Biochemist: The target is translation initiation factor 2 subunit beta, from Archaea.

Target sequence: MLKRARAALPEKTLAYERFEPPVPETQIQGSKTILRNFELICTKLRREPALLSKYLSKELAVPATIDGGKLILHGKVYDRMLNEKLSNFISSYVVCKECKRPDTKLVDGAHGIRTLVCEACGARAPAK

Starting minibinder: SKRAIVAYFLRKAWPALSPQARENAVNISRDFLDGEISEDQFREHQDIISDKVPGFDFSELNQ

This is the structural model for those sequences.
Amino acid sequence: MLKRARAALPEKTLAYERFEPPVPETQIQGSKTILRNFELICTKLRREPALLSKYLSKELAVPATIDGGKLILHGKVYDRMLNEKLSNFISSYVVCKECKRPDTKLVDGAHGIRTLVCEACGARAPAK
Amino acid sequence: SKRAIVAYFLRKAWPALSPQARENAVNISRDFLDGEISEDQFREHQDIISDKVPGFDFSELNQ
Repeated sequence: MLKRARAALPEKTLAYERFEPPVPETQIQGSKTILRNFELICTKLRREPALLSKYLSKELAVPATIDGGKLILHGKVYDRMLNEKLSNFISSYVVCKECKRPDTKLVDGAHGIRTLVCEACGARAPAK
Repeated sequence: SKRAIVAYFLRKAWPALSPQARENAVNISRDFLDGEISEDQFREHQDIISDKVPGFDFSELNQ
């Protein structure tokens, strides 16, 4: 009885109101930092691993190597800094600026300018 | 040589780096010398640091 009533709830409202960014799972190992759930993060954000890897390497000022679904950061990077940079990536390159949904893609344009295209509301905006 | 590249990089970048960034720079340089990161990765790192340190230029070592 209750399971059938639950199925009648509108699903779109939950997605619109509750985008939960992935939480990084990090481990400092010697002089390096291992982002253990890197592949999952890329999958949830619908972004290529190379794109996020390059962004994080630049923002954290440490080399990054993709290894077996993990990201190896060649430096000690604490959770606060990593979370800040990931949050900035999500707000700049993933979340639609008009409807706030994460259902977006990046489209490469002329002169290396990228456009964030929302598949939910159709909005288009320059990406940084 | 790799050691000369590292010595120049550390000397040139050091004044602009925070204490935490200096520790990372030493460890990154060690990883480069040990072959754990490639020459391309080290060059990309140098480029990132160059953007943060005006006038930084590695061309003198690559002559």

Structural biologist: All structures and all shifts in binding here are computed predictions, and none has been checked by measurement.

Biochemist: What does Asp31→Asn do to the binder?

Structural biologist: Asp31, in helix 2, forms a salt bridge with the target's Lys32 and a hydrogen bond with its His74. The mutant underperforms the starting design in silico, and the model cannot place it reliably. Asparagine keeps the size but drops the charge, so it may give up an attraction without offering anything in return.

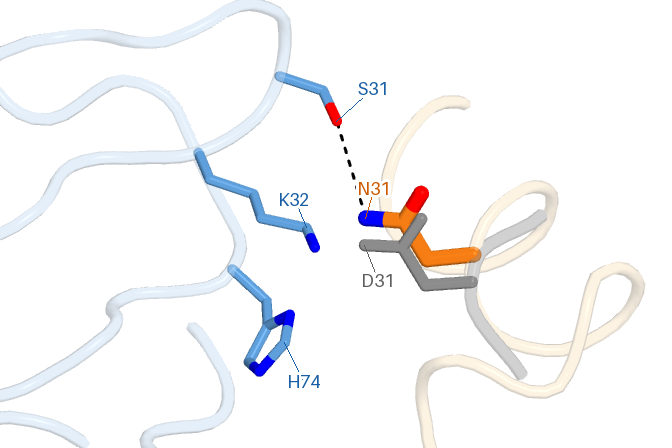
Asp31→Asn near the target's Ser31, Lys32 and His74, with the old side chain gray, the new one orange and target residues blue. Dashes in these pictures mark polar contacts in a single prediction; the description keeps to bonds found in a majority of the models.

Biochemist: And Asn27→Leu, in the same helix?

Structural biologist: Asn27 rests against the target's Ser31. Predicted affinity is about the same with leucine, which touches the target's Ser31 and Lys76. The binder's Gln20 and Asn24 gain contacts while its Arg30 and Asp31 lose polar ones, so the changes may cancel. The starting design remains the current lead.

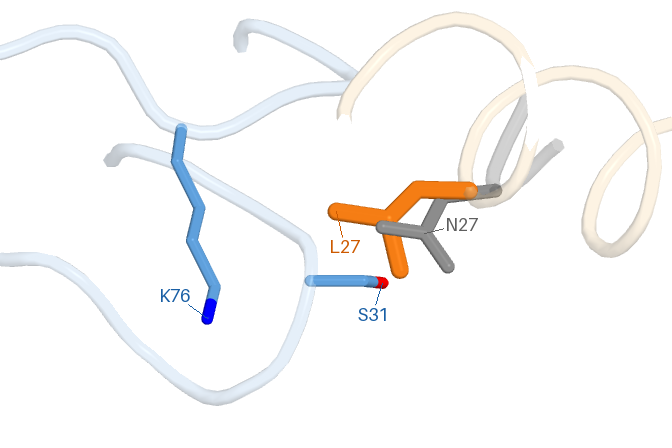
Asn27→Leu with the target's Ser31 and Lys76.

Biochemist: What about Glu44→Lys, in helix 3?

Structural biologist: Glu44 only grazes the target's Lys54. The mutant is far less likely to bind, by the model, and has no dependable placement. The target helix there carries both Lys54 and Lys58, so the reversal probably turns attraction into repulsion. Charges can matter even without close contact.

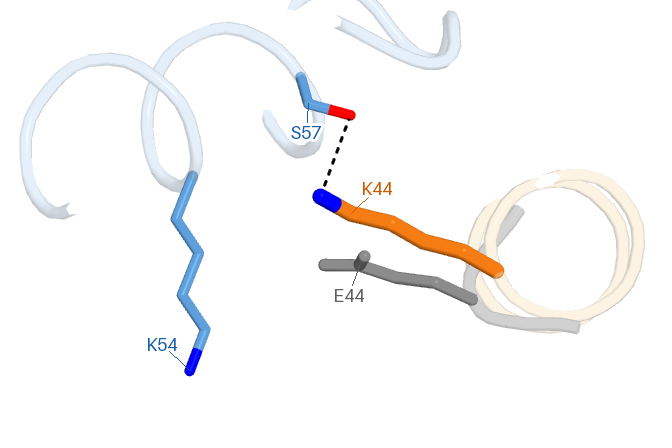
Glu44→Lys with the target's Lys54 and Ser57.

Biochemist: How does Asn24→Asp fare?

Structural biologist: Asn24, in helix 2, lies against the target's Gly75 and hydrogen-bonds to the backbone of its Lys76. The mutation is predicted to destabilize the complex severely, and no convincing arrangement emerges. Aspartate has nearly the same shape but lacks the amide's hydrogen bond donor, and its charge may be costly so close to the target's backbone.

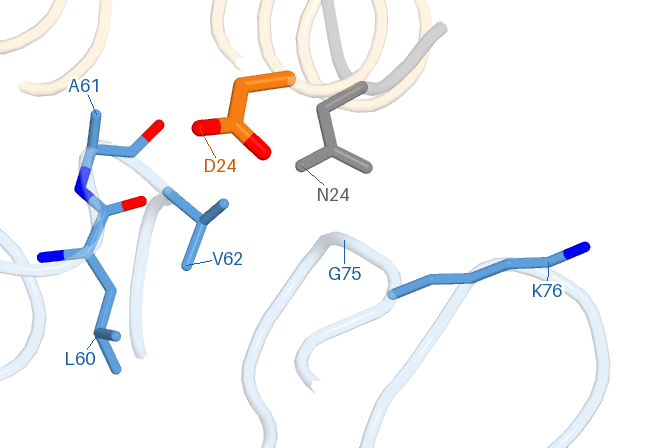
Asn24→Asp, overlaid on the earlier design's pose, with the target's Leu60, Ala61, Val62, Gly75 and Lys76.

Biochemist: And its neighbor, with Glu23→Lys?

Structural biologist: Glu23 makes a salt bridge with the target's Lys76. The design performs about as well as the current lead in silico and is not kept. Lys23 finds no lasting partner, the binder's Asn24 loses its backbone hydrogen bond, and its Asp31 settles against the target's His74. The salt bridge may be worth little, as is common where water competes for the charges.

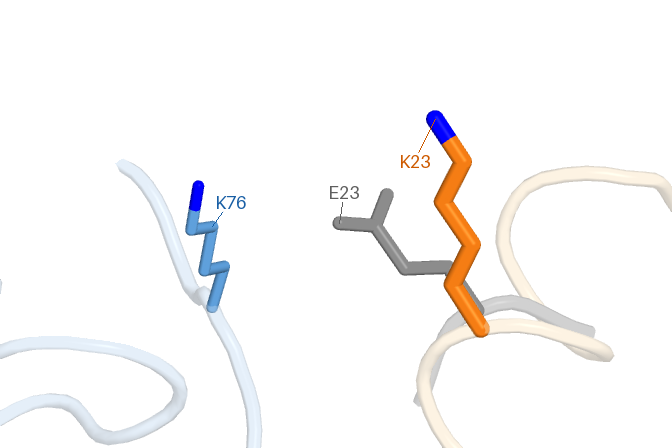
Glu23→Lys with the target's Lys76.

Biochemist: What happens with Arg30→His?

Structural biologist: Arg30, in helix 2, hydrogen-bonds to the target's Ser31. Predicted affinity hardly moves, so the current lead stays. His30 makes no persistent contact, while the binder's Asn24 picks up the target's Val62. The arginine's bond appears dispensable.

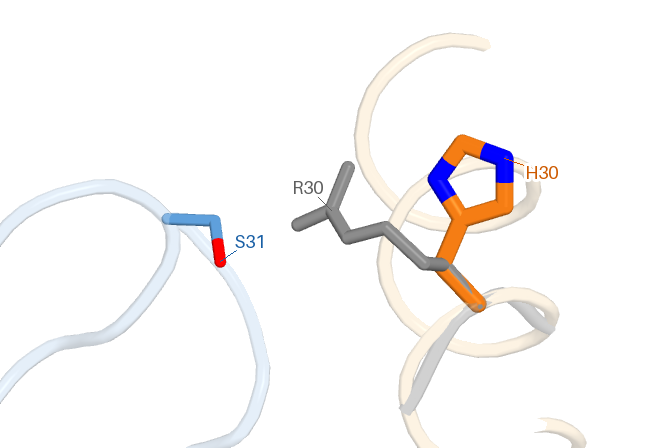
Arg30→His with the target's Ser31.

Biochemist: And Gln20→Met?

Structural biologist: Gln20, early in helix 2, has no regular partner on the target. This design outperforms the current lead in silico and takes its place. Met20 lies against the target's Tyr78. A flexible, nonpolar, sulfur-containing side chain suits an aromatic ring, and it probably extends the interface by covering surface that glutamine leaves unused.

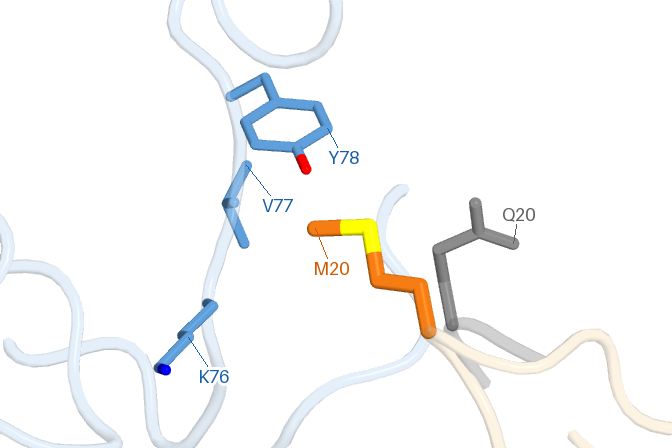
Gln20→Met with the target's Lys76, Val77 and Tyr78.

Biochemist: With Met20 in place, what does Asp31→Asn do?

Structural biologist: Asp31 still pairs with the target's Lys32 and hydrogen-bonds to its His74. The mutant is less likely to bind than the current lead, by the model. Asn31 merely brushes the target's Ser31, and the binder's Arg30 loses its hydrogen bond, although its His45 gains one to the backbone of the target's Ala61. This short amide seems unable to replace what aspartate provides.

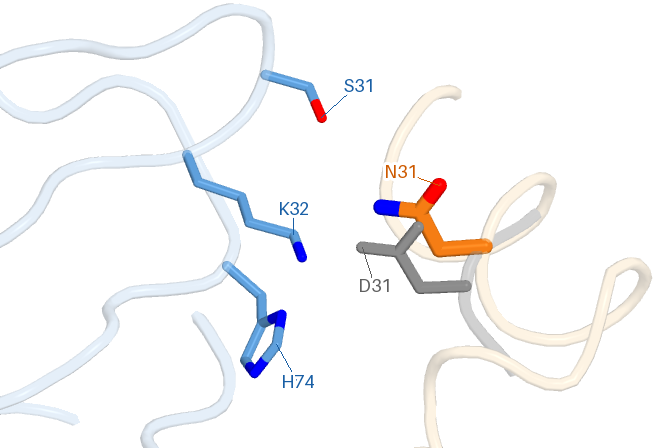
Asp31→Asn with the target's Ser31, Lys32 and His74.

Biochemist: What about His45→Tyr, in helix 3?

Structural biologist: His45 leans on the target's Pro63. The mutation is predicted to stabilize the complex and is carried forward alongside Met20. Tyr45 covers the target's Ala61 as well as Pro63. Aromatic faces fit well against proline rings, and the larger side chain probably buries more of this nonpolar loop.

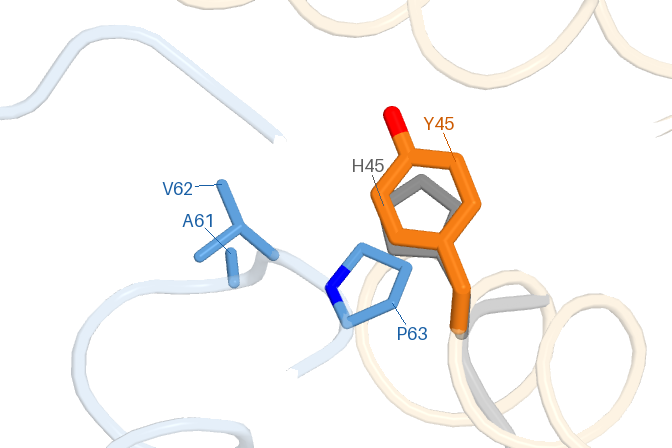
His45→Tyr with the target's Ala61, Val62 and Pro63.

Biochemist: How does Ile28→Leu compare?

Structural biologist: Ile28, in helix 2, nestles among the target's Val62, Pro63 and His74. Predicted affinity is much lower with leucine, which keeps only the contact with Pro63. The two residues are isomers, but leucine branches one carbon farther from the backbone, so this spot likely selects for shape as well as hydrophobicity.

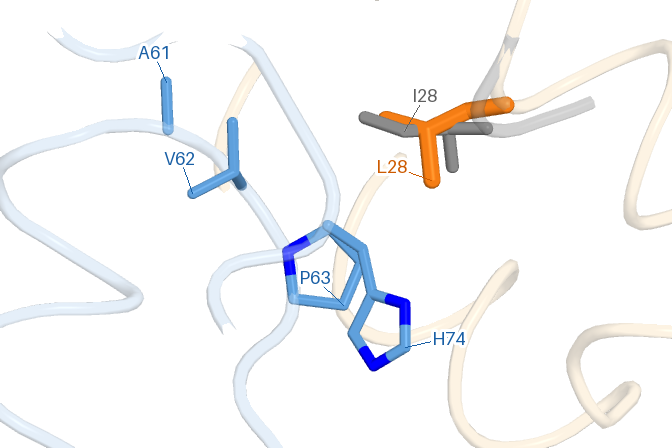
Ile28→Leu with the target's Ala61, Val62, Pro63 and His74.

Biochemist: And Ser50→Ala?

Structural biologist: Ser50 sits in helix 3 with no sustained contact to the target. The design is about as likely to bind as the current lead, by the model, and is not adopted. Ala50 also stays clear of the target, and any benefit from alanine's liking for helices does not show.

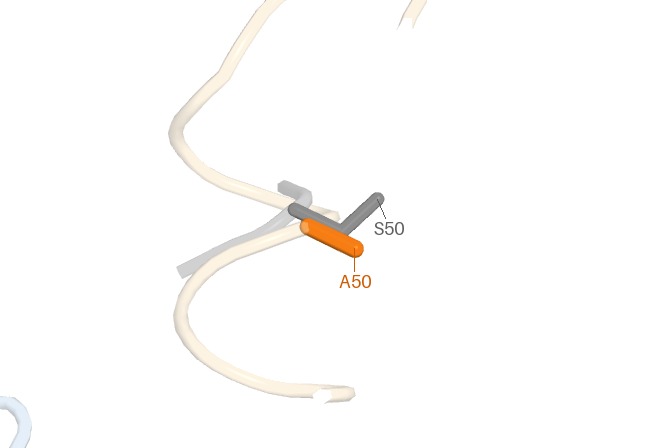
Ser50→Ala, with no target residue near enough to be drawn.

Biochemist: What does Ile28→Trp give?

Structural biologist: It replaces the same isoleucine between the target's Val62, Pro63 and His74, and it underperforms by a wide margin in silico. Trp28 touches Pro63 and hydrogen-bonds to the backbone of His74, but misses Val62. The binder's Met20 and Asn24 gain contacts, yet its Asn27 leaves the target's Ser31, and its Asp31 and Glu36 lose their salt bridges to Lys32. The bulky ring probably shifts helix 2, again suggesting a space fitted to isoleucine.

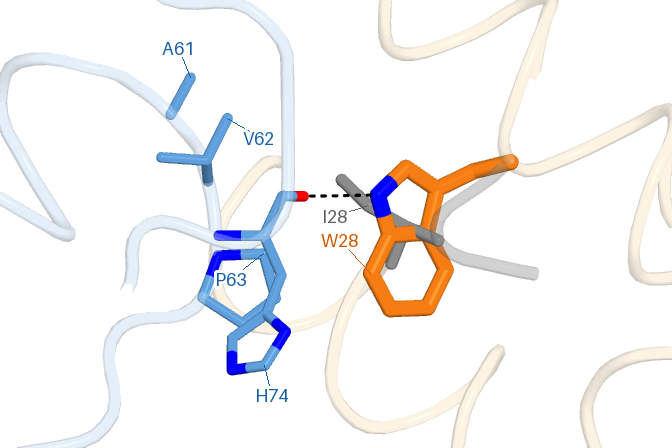
Ile28→Trp with the target's Ala61, Val62, Pro63 and His74.

Biochemist: And Ile48→Trp?

Structural biologist: Ile48, in helix 3, sits against the target's Lys58 and Ala61. The mutation is predicted to destabilize the complex greatly, and the model settles on no trustworthy binding mode. There may simply be too little room for an indole ring between the binder's helix and the target.

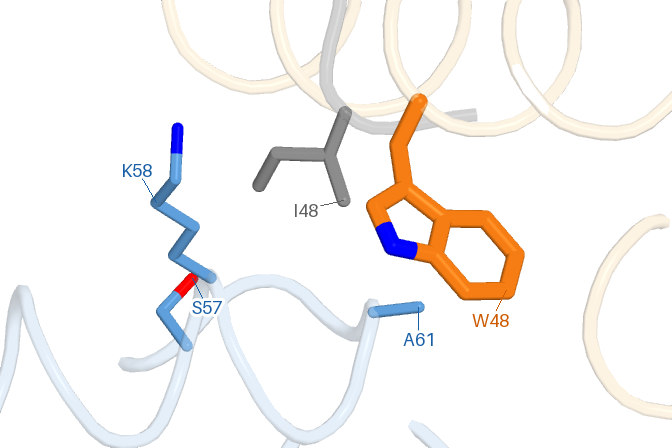
Ile48→Trp with the target's Ser57, Lys58 and Ala61.

Biochemist: What happens with Tyr45→Leu?

Structural biologist: Tyr45 spans the target's Ala61 and Pro63. With leucine, predicted affinity falls far below that of the current lead. Leu45 holds Ala61 but not Pro63. The binder's Asp31 also loses its salt bridge, and its Lys52 comes away from Ala61. Histidine and tyrosine both meet the proline, which suggests that a flat ring matters more here than being nonpolar.

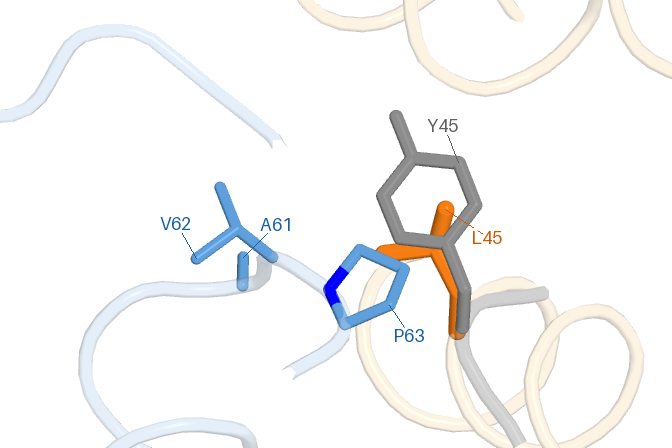
Tyr45→Leu with the target's Ala61, Val62 and Pro63.

Biochemist: How about Asn24→Gly?

Structural biologist: This removes the side chain that meets the target's Gly75 and the backbone of its Lys76. The design is much less likely to bind, by the model, and its position on the target is uncertain. Glycine can supply neither the packing nor the side-chain hydrogen bond, and it may also loosen helix 2.

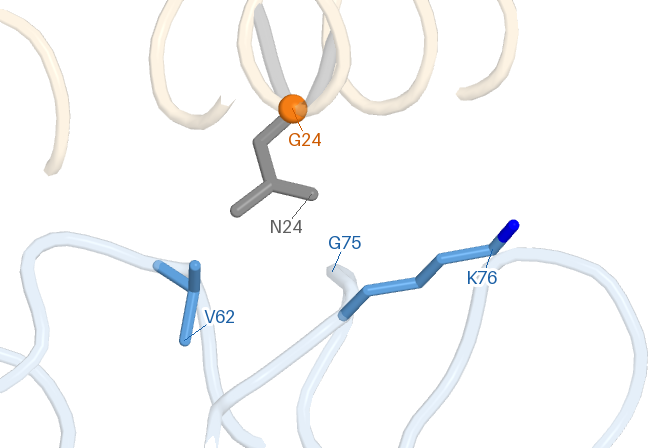
Asn24→Gly, overlaid on the earlier design's pose, with the target's Val62, Gly75 and Lys76.

Biochemist: And Asp31→Arg?

Structural biologist: In the current lead, Asp31 forms a salt bridge with the target's Lys32. The mutant underperforms heavily in silico. Arg31 hydrogen-bonds to the target's Ser31 and lies along Lys32, but this brings positive charges close together. Their repulsion probably outweighs the new contacts.

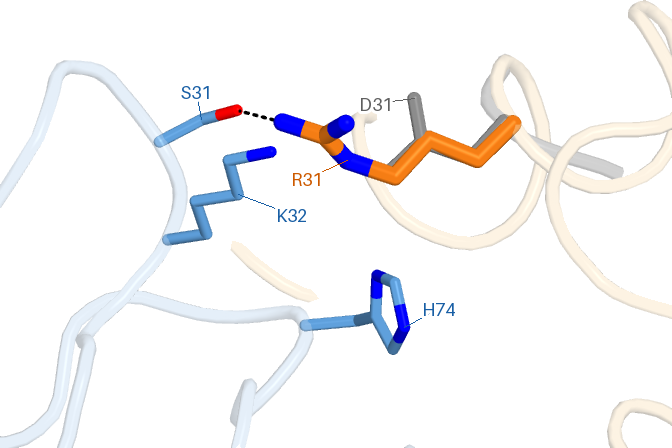
Asp31→Arg with the target's Ser31, Lys32 and His74.

Biochemist: What about Asp31→Gln?

Structural biologist: The starting point is the same aspartate, paired with the target's Lys32. Predicted affinity is higher, and this design becomes the current lead. Gln31 hydrogen-bonds to the target's Ser31 and to both the side chain and backbone of His74, while resting against Lys32 and His74. It is one methylene longer than asparagine, which probably lets its amide reach these partners without arginine's repulsion. A negative charge therefore appears optional here if good neutral contacts replace it.

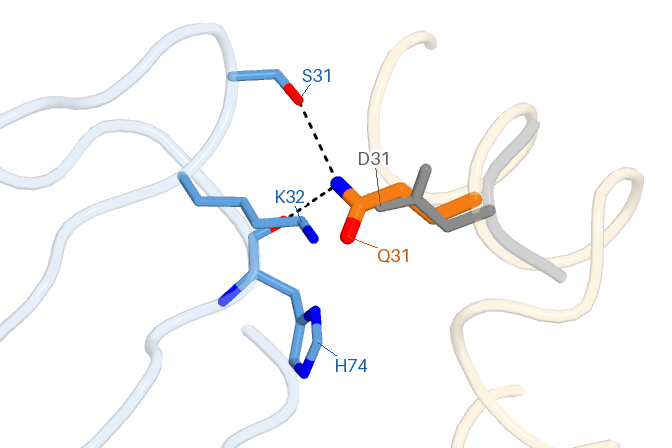
Asp31→Gln with the target's Ser31, Lys32 and His74.

Biochemist: How does Ile48→Thr do?

Structural biologist: Ile48 contacts the target's Lys58 and Ala61. The predicted stability of the complex is essentially unchanged, and the current lead keeps isoleucine. Thr48 touches the same residues, while the binder's Ile37 gains the target's Pro63 and its Lys52 loses Ala61. Threonine branches at the beta carbon as isoleucine does, so a compact shape seems to be enough, even with a hydroxyl.

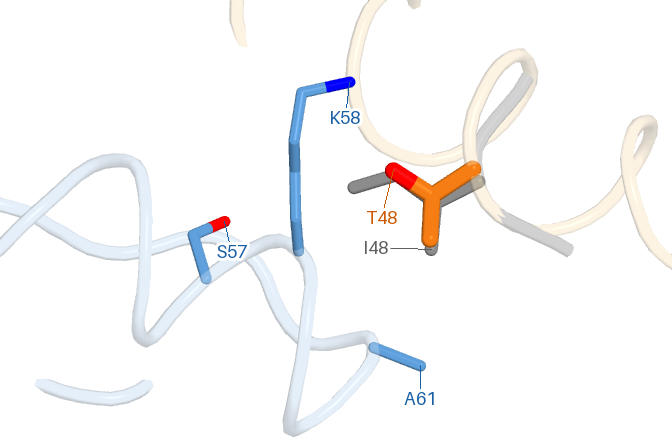
Ile48→Thr with the target's Ser57, Lys58 and Ala61.

Biochemist: And Asn24→Ser?

Structural biologist: Asn24 still sits against the target's Gly75 and bonds to the backbone of its Lys76. Serine is predicted to destabilize the complex sharply, leaving no well-defined placement. It can form hydrogen bonds but may be too short to fill the space. Together with aspartate and glycine, this suggests that the site needs both asparagine's reach and its neutral amide.

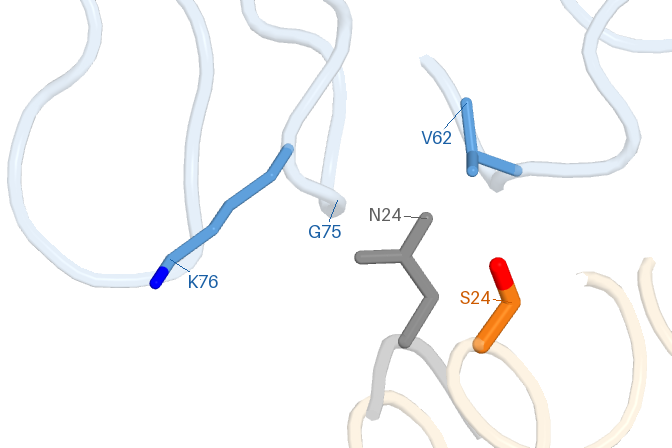
Asn24→Ser, overlaid on the earlier design's pose, with the target's Val62, Gly75 and Lys76.

Biochemist: Which design is best overall?

Structural biologist: The one carrying Gln20→Met, His45→Tyr and Asp31→Gln. It far outperforms the starting design in silico, and its interface is predicted with confidence.

Final sequence: SKRAIVAYFLRKAWPALSPMARENAVNISRQFLDGEISEDQFREYQDIISDKVPGFDFSELNQ

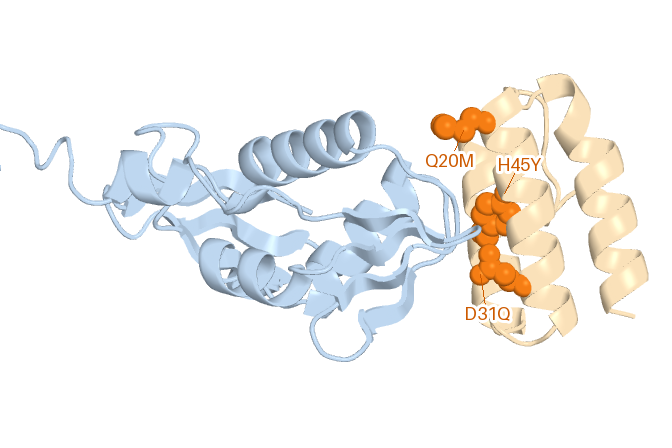
The whole final complex, with the target pale blue, the binder pale orange and the side chains that differ from the start as orange spheres.

Biochemist: So what does this target want from a binder?

Structural biologist: The predictions favor a close fit to the target's loop from Ala61 to Pro63 and its stretch from His74 to Tyr78. On the binder's helix 2, that means methionine at 20 against the target's Tyr78 and, in the final model, Met81. It also means asparagine at 24 beside Gly75 and the Lys76 backbone, isoleucine at 28 against Val62 and Pro63, and glutamine at 31 bridging Ser31 and His74.

On helix 3, they favor tyrosine at 45 over the target's Ala61 and Pro63, and a compact branched residue, isoleucine or threonine, at 48. Glutamate suits 44, forming a salt bridge with the target's Lys54 in the final model. Binder positions 23, 27, 30 and 50 tolerate the one substitution tried at each.

The predictions disfavor positive charge at binder positions 31 and 44, near the target's lysines, and tryptophan at 28 or 48. They also count against leucine at 28 or 45, asparagine at 31, and aspartate, glycine or serine at 24. At these positions, even a chemically similar side chain can be a poor substitute if its length, branching or charge differs.